The binder covers a stretch of β-sheet and its flanking loops on the immunity protein Imm1 from Actinosynnema, a surface that mixes tyrosines, cysteines and charged side chains. Every structure and every effect on binding described here is computed, not measured.

Target sequence: MVTRLRISHQRGKPILAASVAELDAAIDLISGDSARQECPSMVEITIEEDPYGHAYIDAGIGVEQGFVHLNGPDTYRTTVGDPNAAGTVLYDCCGNGEDVPAREEVPLATVHAVLAAFLAHDGLIPDDHPDLHLSPTG

Starting binder, an 83-residue minibinder: SKMEEIKEVAEEFLKVAKEVEEALEEPSEEFDSLVEELKKNPEKAVEVSREISKFVVKKEPDNRYIMLLNLHHTKLQRIERRN

Predicted complex (target, then binder):
């Protein structure tokens, strides 16, 4: 059985990706949209066959930077770029502005790598993945 | 306070749930019951918002509001897990 990611973006049909090549193409398409927008796009990524039986991702996909929020059943992990960065960056979540901590922004290549790991591990990215960090529970 | 933050995010979730309800082709007693449960029980906000999202995904998997529902659900989870 082949794992497929379901990428929910803007208003339209979700993008399905079953390979790293398809996933990278979807990221590039969304990054291209972000280049034409006032602020970069944010998307939701789930396991297509069982979207709420697994962790899911909220991902920012900008031109040069993005972020990942990995929402697990018991844990919450995020990317961290500059841990000392202050403030927020605005992302477009289907027309709704979402303020994201600036410290979570990483190079887009890191977003590619984390999403590829999400696909490769069927939504169960190992706890020691180098680009994901536990968020404080308080 | 933590409970005040939960109530504020739950209100945003409910605003999106209202848009979902208006977009449904026909009324759903199950959806309405879940919405009422969330309004009455903010201490169960994570659990009930998850059930609302599950209902919408099963009923209308391409509904444009699903991502926004899940955005606010995720915020509720973050607040609940914060110490």
């Amino acid at each position: 059985m082949v794992t497929r990611l379901r990428i929910s973006h803007q208003r339209g049909k979700p993008i399905l990706a079953a390979s790293v090549a398809e996933l990278d193409a979807a990221i590039d398409l969304i990054s291209g949209d972000s280049a034409r927008q006032e602020c970069p796009s944010m998307v939701e990524i789930t396991i297509e066959e069982d979207p709420y039986g697994h962790a899911y991702i909220d991902a920012g996909i900008g031109v040069e930077q993005g972020f990942v929020h990995l929402n697990g059943p018991d844990t919450y992990r995020t990317t961290v770029g500059d841990p000392n960065a202050a403030g927020t960056v605005l992302y477009d979540c289907c027309g709704n502005g979402e303020d994201v901590p600036a410290r979570e922004e990483v190079p887009l290549a890191t977003v590619h790598a984390v999403l590829a790991a999400f696909l490769a591990h069927d939504g169960l990215i190992p706890d020691d993945h180098p680009d994901l960090h536990l968020s404080p529970t308080g | 306070s933590k409970m005040e933050e939960i109530k504020e995010v739950a209100e945003e979730f409910l605003k999106v749930a209202k848009e979902v309800e208006e977009a449904l082709e026909e009324p759903s007693e199950e959806f309405d019951s879940l919405v009422e449960e969330l309004k009455k029980n903010p201490e169960k906000a994570v659990e009930v918002s998850r059930e609302i999202s599950k209902f919408v995904v099963k009923k209308e998997p391409d509904n444009r509001y699903i991502m926004l529902l899940n955005l606010h659900h995720t915020k509720l989870q973050r607040i609940e897990r914060r110490n």

The binder's helix 4 lies across the sheet, meeting target residues that include E44, Y56, Y76, C93 and E98. Helix 3 rests against the target's loop residue Y52, and the loop between these helices reaches the target's R6. Each variant is made from the running best, initially the starting design, and compared with it. Mutations carry forward only when a variant becomes the running best.

## Variant 1: L68A+L71K

The binder's L68 and L71 both lie against the target's C93, and also touch its N96 and E98, respectively. L68A+L71K is worth a look, because it is predicted to impair binding. The variant has no reliable pose, but shortening one leucine and charging the other plausibly removes nonpolar cover from C93.

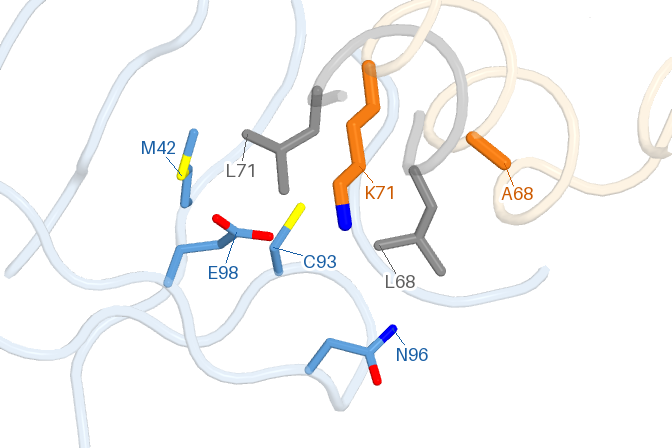
L68A+L71K near the target's M42, C93, N96 and E98, with old side chains gray, new ones orange and target residues blue. In every panel, a dashed line is a polar contact in that particular model; only those that persist from model to model count as bonds in the text.

## Variant 2: K54E

K54, in the binder's helix 3, leans on the target's Y52. Owing to K54E, the modelled complex weakens greatly. The new contacts are uncertain, though the reversed charge may suit this partly acidic surface poorly.

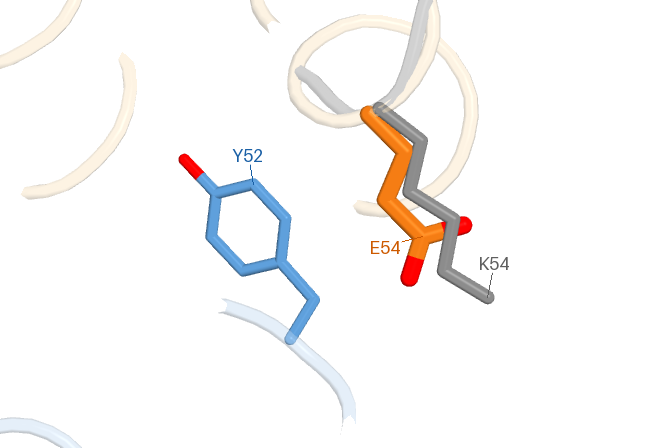
K54E beside the target's Y52, overlaid on the earlier design's pose.

## Variant 3: D62Y+L68F

The binder's D62 forms a salt bridge with the target's R6, and L68 contacts the target's C93 and N96. Predicted binding after D62Y+L68F deteriorates. No dependable structure shows why: tyrosine cannot keep the salt bridge, and phenylalanine may be too bulky.

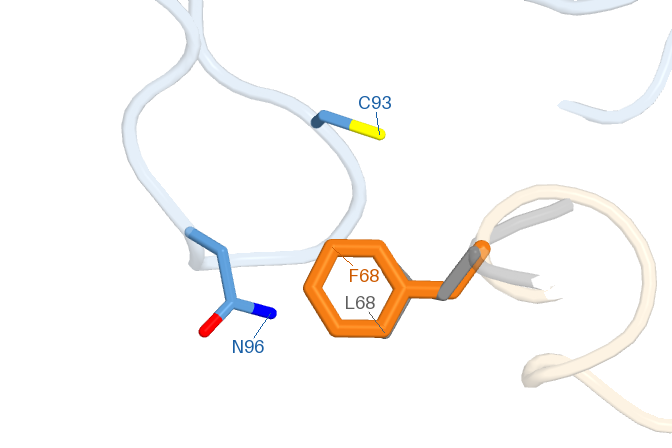
L68F with the target's C93 and N96.

## Variant 4: R64L+N70K

The binder's R64 sits near the like-charged target residue R11, while N70 hydrogen-bonds to the target's E44 and Y52. R64L+N70K is of interest because it hardly moves predicted binding, and it is not kept. K70 gains a salt bridge to E44 and a hydrogen bond to the target's P51 backbone, while L64 makes no lasting contact. Gains and losses may cancel.

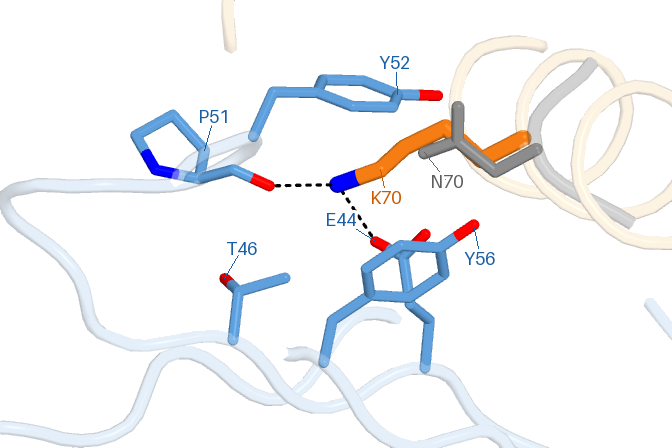
N70K among the target's E44, P51, Y52 and Y56.

## Variant 5: R78Y+R82Y

Near the end of helix 4, R78 hydrogen-bonds to the target's Y76, and R82 rests on the target's T137 and G138. With R78Y+R82Y, the computed complex weakens. Its geometry is unclear, but stiff rings may not replace the reach and charge of arginine.

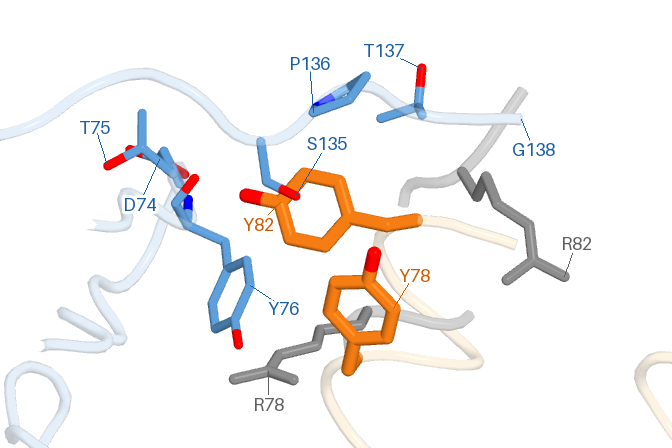
R78Y+R82Y near the target's D74, Y76, T137 and G138.

## Variant 6: P61R+R82K

The backbone of the binder's P61 hydrogen-bonds to the target's R6, and R82 touches the target's C-terminus. Expected binding after P61R+R82K declines. No trustworthy pose emerges. Arginine at 61 could loosen the loop or repel R6, though the lysine may also contribute.

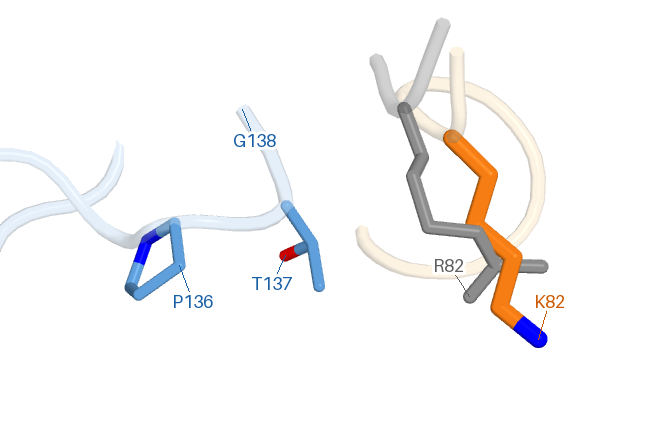
R82K beside the target's P136, T137 and G138.

## Variant 7: R50N

R50, in helix 3, only grazes the target's Y52 and Y56. R50N deserves a look, because it is predicted to impair binding severely. Such light contacts do not explain the loss, and the variant cannot be placed reliably. The positive charge may matter at longer range.

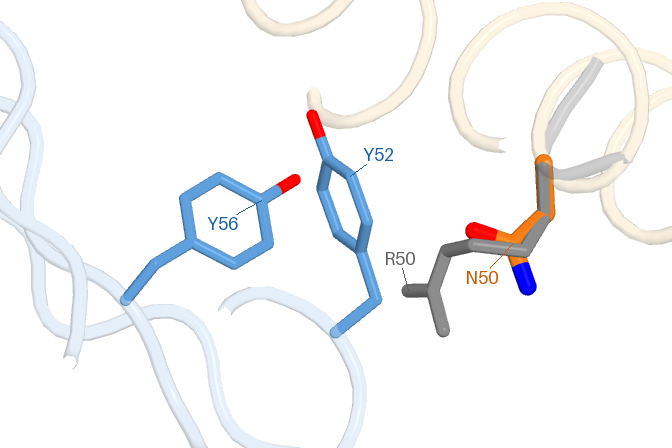
R50N near the target's Y52 and Y56, overlaid on the earlier design's pose.

## Variant 8: K54E+L68F

The binder's K54 touches the target's Y52, and L68 the target's C93 and N96. Owing to K54E+L68F, the modelled complex weakens sharply. Its contacts are unresolved, but K54E alone causes a large drop and could account for this one.

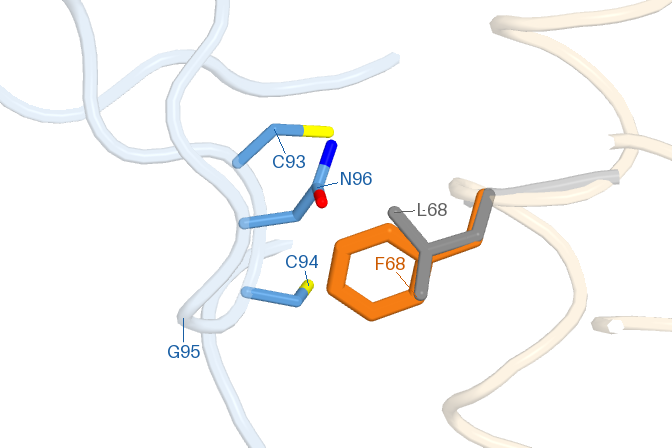
L68F near the target's C93, C94 and N96, overlaid on the earlier design's pose.

## Variant 9: T74N

In helix 4, T74 hydrogen-bonds to the target's Y56 and sits against its N71. Predicted binding after T74N worsens. The pose is uncertain; asparagine may be unable to match threonine's hydroxyl position and compact fit.

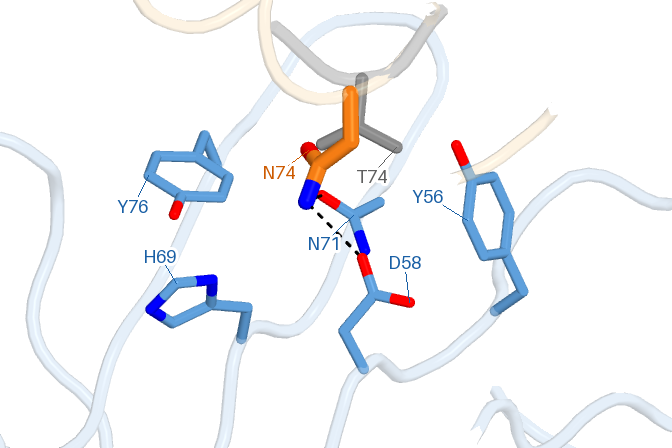
T74N among the target's Y56, D58, N71 and Y76.

## Variant 10: I66L+N70P

The binder's I66 brushes the target's E44 and Y52, both hydrogen-bond partners of N70. I66L+N70P merits attention because it lowers predicted binding. No firm pose results, but proline cannot make those hydrogen bonds and probably distorts helix 4.

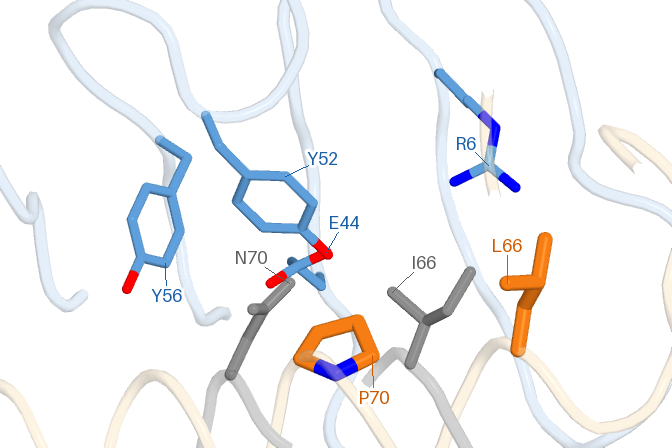
I66L+N70P near the target's R6, E44, Y52 and Y56.

## Variant 11: R50E

The binder's R50 makes only glancing contact with the target's Y52 and Y56. With R50E, the computed complex becomes much weaker. The new contacts cannot be read. Both replacements tried here remove a positive charge, suggesting that arginine helps electrostatically or supports the binder's fold.

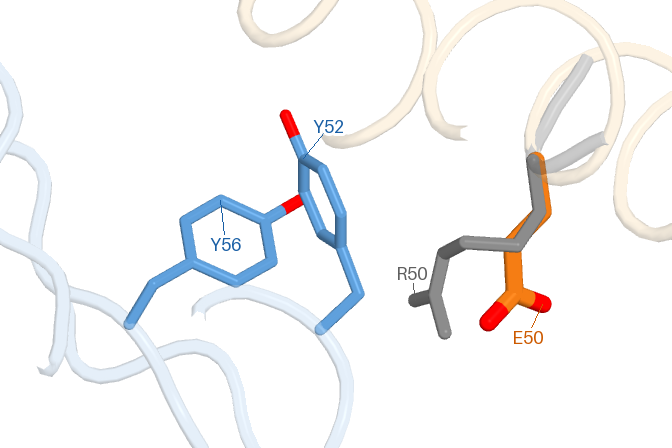
R50E near the target's Y52 and Y56, overlaid on the earlier design's pose.

## Variant 12: N70R+H72F

In helix 4, N70 hydrogen-bonds to the target's E44 and Y52, while H72 has no consistent partner on the target. Predicted binding after N70R+H72F improves, making this the running best. R70 forms a salt bridge with E44, hydrogen-bonds to the target's P51 backbone and lies against its Y52 and Y56. F72 just reaches the target's N96.

Elsewhere, the binder's N63 gains hydrogen bonds to the target's R6 and S8, while K54 leaves Y52 and P61 releases R6. Arginine's charge and reach are the likelier cause of the gain, but neither mutation is tested alone.

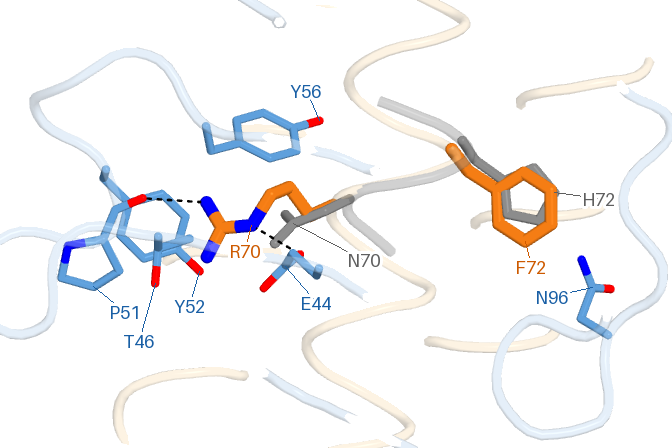
N70R+H72F with the target's E44, P51, Y52, Y56 and N96.

## Variant 13: R64Y

The binder's R64 now touches the target's R11 and C94 and hydrogen-bonds to the C94 backbone. R64Y is worth noting because it is predicted to impair binding. Y64 still touches both residues but lacks the hydrogen bond, and the binder's M67 and T74 lose some packing. Those losses may outweigh the relief of charge repulsion in this background.

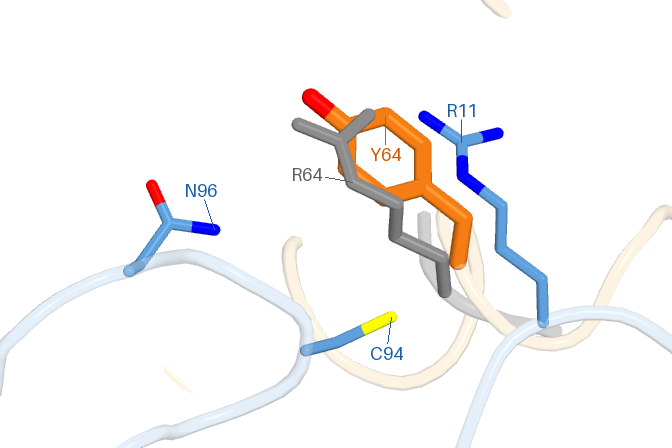
R64Y beside the target's R11, C94 and N96.

## Variant 14: R70K+R78S

The binder's R70 spans the target's E44, P51, Y52 and Y56, and R78 hydrogen-bonds to the target's Y76 and G138. Owing to R70K+R78S, the modelled complex weakens greatly. K70 only rests against E44, without a salt bridge, and S78 keeps just the bond to the G138 backbone. The shorter side chains probably loosen helix 4 at both sites.

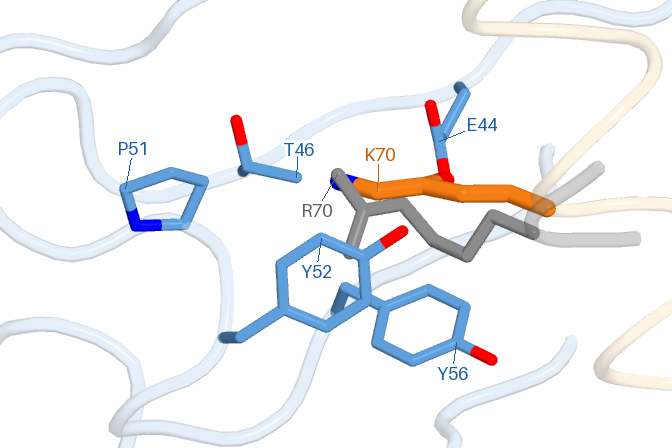
R70K among the target's E44, P51, Y52 and Y56.

## Variant 15: S53F

S53, in helix 3, scarcely reaches the target's Y52. Predicted binding after S53F improves, and the mutation joins the running best. F53 packs against Y52, the binder's K54 regains its contact there, and R70 adds a hydrogen bond to the Y52 backbone. The ring likely covers tyrosine surface that serine leaves exposed.

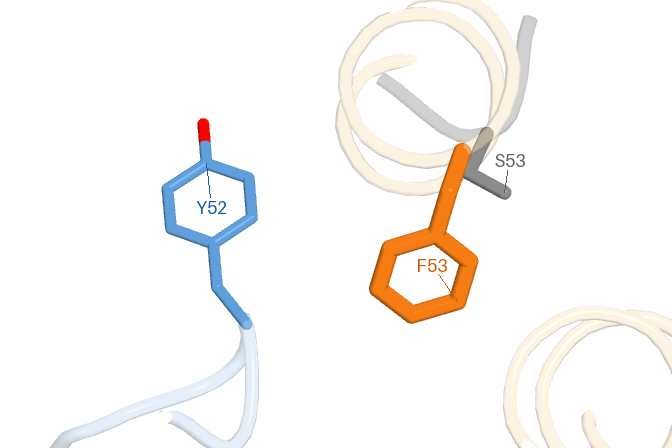
S53F beside the target's Y52.

## Variant 16: R64Y+Q77N

The binder's R64 now only rests on the target's C94, and Q77 makes no stable target contact. R64Y+Q77N is worth noting because it is predicted to improve binding, and both mutations enter the running best. Y64 lies against the target's R11 and hydrogen-bonds to it, while N77 skims the target's P73. The binder's P61 and D62 engage R6 again.

R64Y alone lowers predicted binding in variant 13, so the difference may come from Q77N or from the F53 background, where R64 has no backbone hydrogen bond to lose.

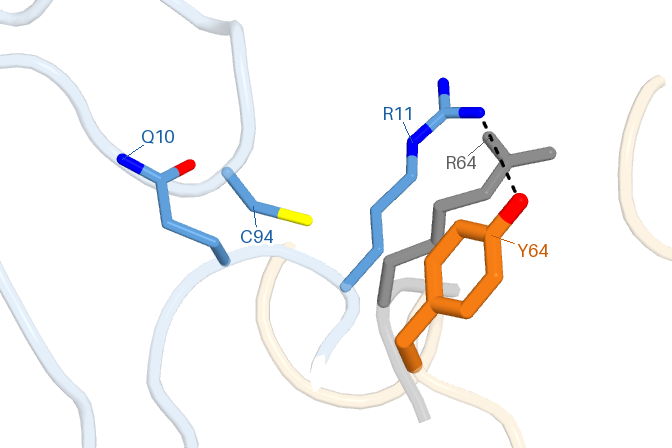
R64Y with the target's Q10, R11 and C94.

## Variant 17: V57R+I66F

The binder's V57 nestles against the target's P51 and Y52, and I66 lightly touches the target's E44. With V57R+I66F, the computed complex weakens sharply. R57 keeps the packing but approaches the target's R6, which loses its bonds to the binder's P61 and D62. F66 remains marginal, so charge repulsion is the more likely cause.

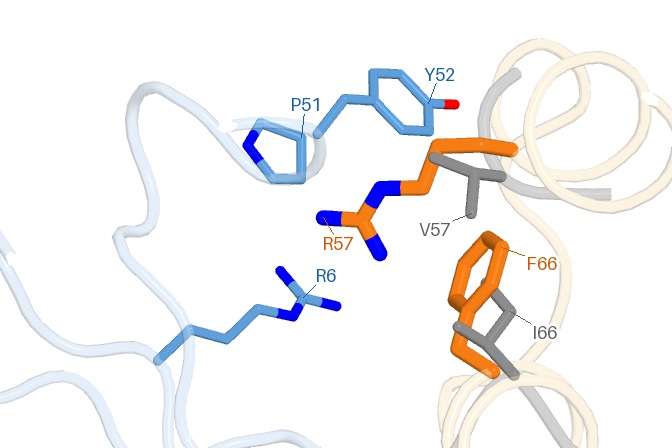
V57R+I66F near the target's R6, P51 and Y52.

## Variant 18: F72Y

The binder's F72 grazes the target's N96 and E98. Predicted binding after F72Y remains comparable, and the running best keeps F72. Y72 hydrogen-bonds to both residues, but these bonds may merely replace ones made with water.

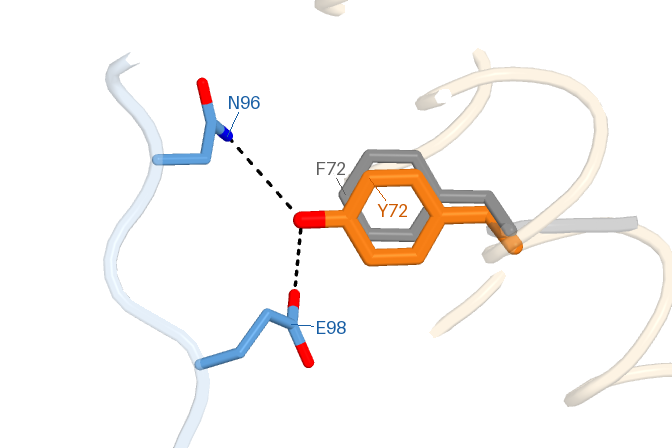
F72Y beside the target's N96 and E98.

## Variant 19: R70Q+N83Y

The binder's R70 pairs with the target's E44 and bonds to its P51 and Y52 backbones, while the binder's terminal N83 has no regular contact. R70Q+N83Y deserves a look, because it is predicted to impair binding severely. Q70 merely touches E44, Y83 finds no partner, and the binder's P61 and D62 lose their bonds to the target's R6. Losing the arginine's network is the probable reason.

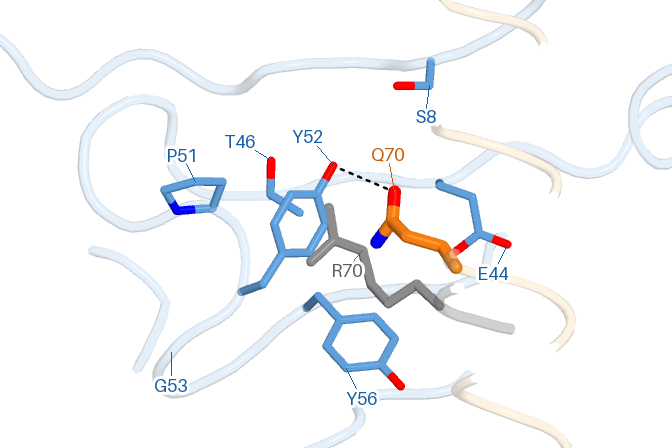
R70Q among the target's E44, P51, Y52 and Y56.

## The resulting design

The overall best is variant 16, which carries S53F+R64Y+N70R+H72F+Q77N. It is predicted to bind far better than the starting design, and its interface is modelled with confidence.

Final sequence: SKMEEIKEVAEEFLKVAKEVEEALEEPSEEFDSLVEELKKNPEKAVEVSREIFKFVVKKEPDNYYIMLLRLFHTKLNRIERRN

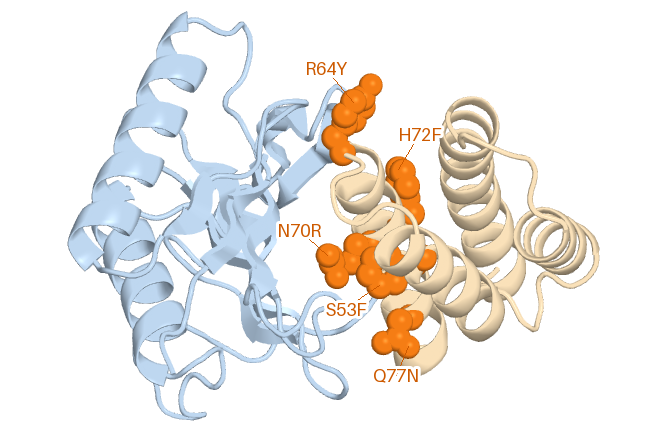
The final complex, with the target pale blue, the binder pale orange and side chains that differ from the start as orange spheres.

At the centre of this site, the predictions favor arginine at binder position 70, long enough to pair with the target's E44 and reach its P51 and Y52 backbones. Around Y52 they favor an aromatic ring at binder position 53, the only gain isolated by a single mutation, along with a compact nonpolar residue at 57 and positive charges at 50 and 54.

Along helix 4, the favored design keeps nonpolar M67 and L68 over the target's C93 and C94, L71 and K75 at the target's E98, and the small hydroxyl-bearing T74 at its Y56. Binder arginines 78, 81 and 82 meet the target's Y76, D74 and T137. The binder's P61 and acidic D62 hold the target's R6, while tyrosine at 64 suits the target's R11 only in some contexts.

The predictions argue most clearly against replacing the binder's R50, making position 54 acidic or putting asparagine at 74. Paired mutations also caution against proline or glutamine at 70, positive charge near the target's R6, and resizing L68. Extra hydrogen bonds at the margin, as from position 72, bring no clear predicted gain.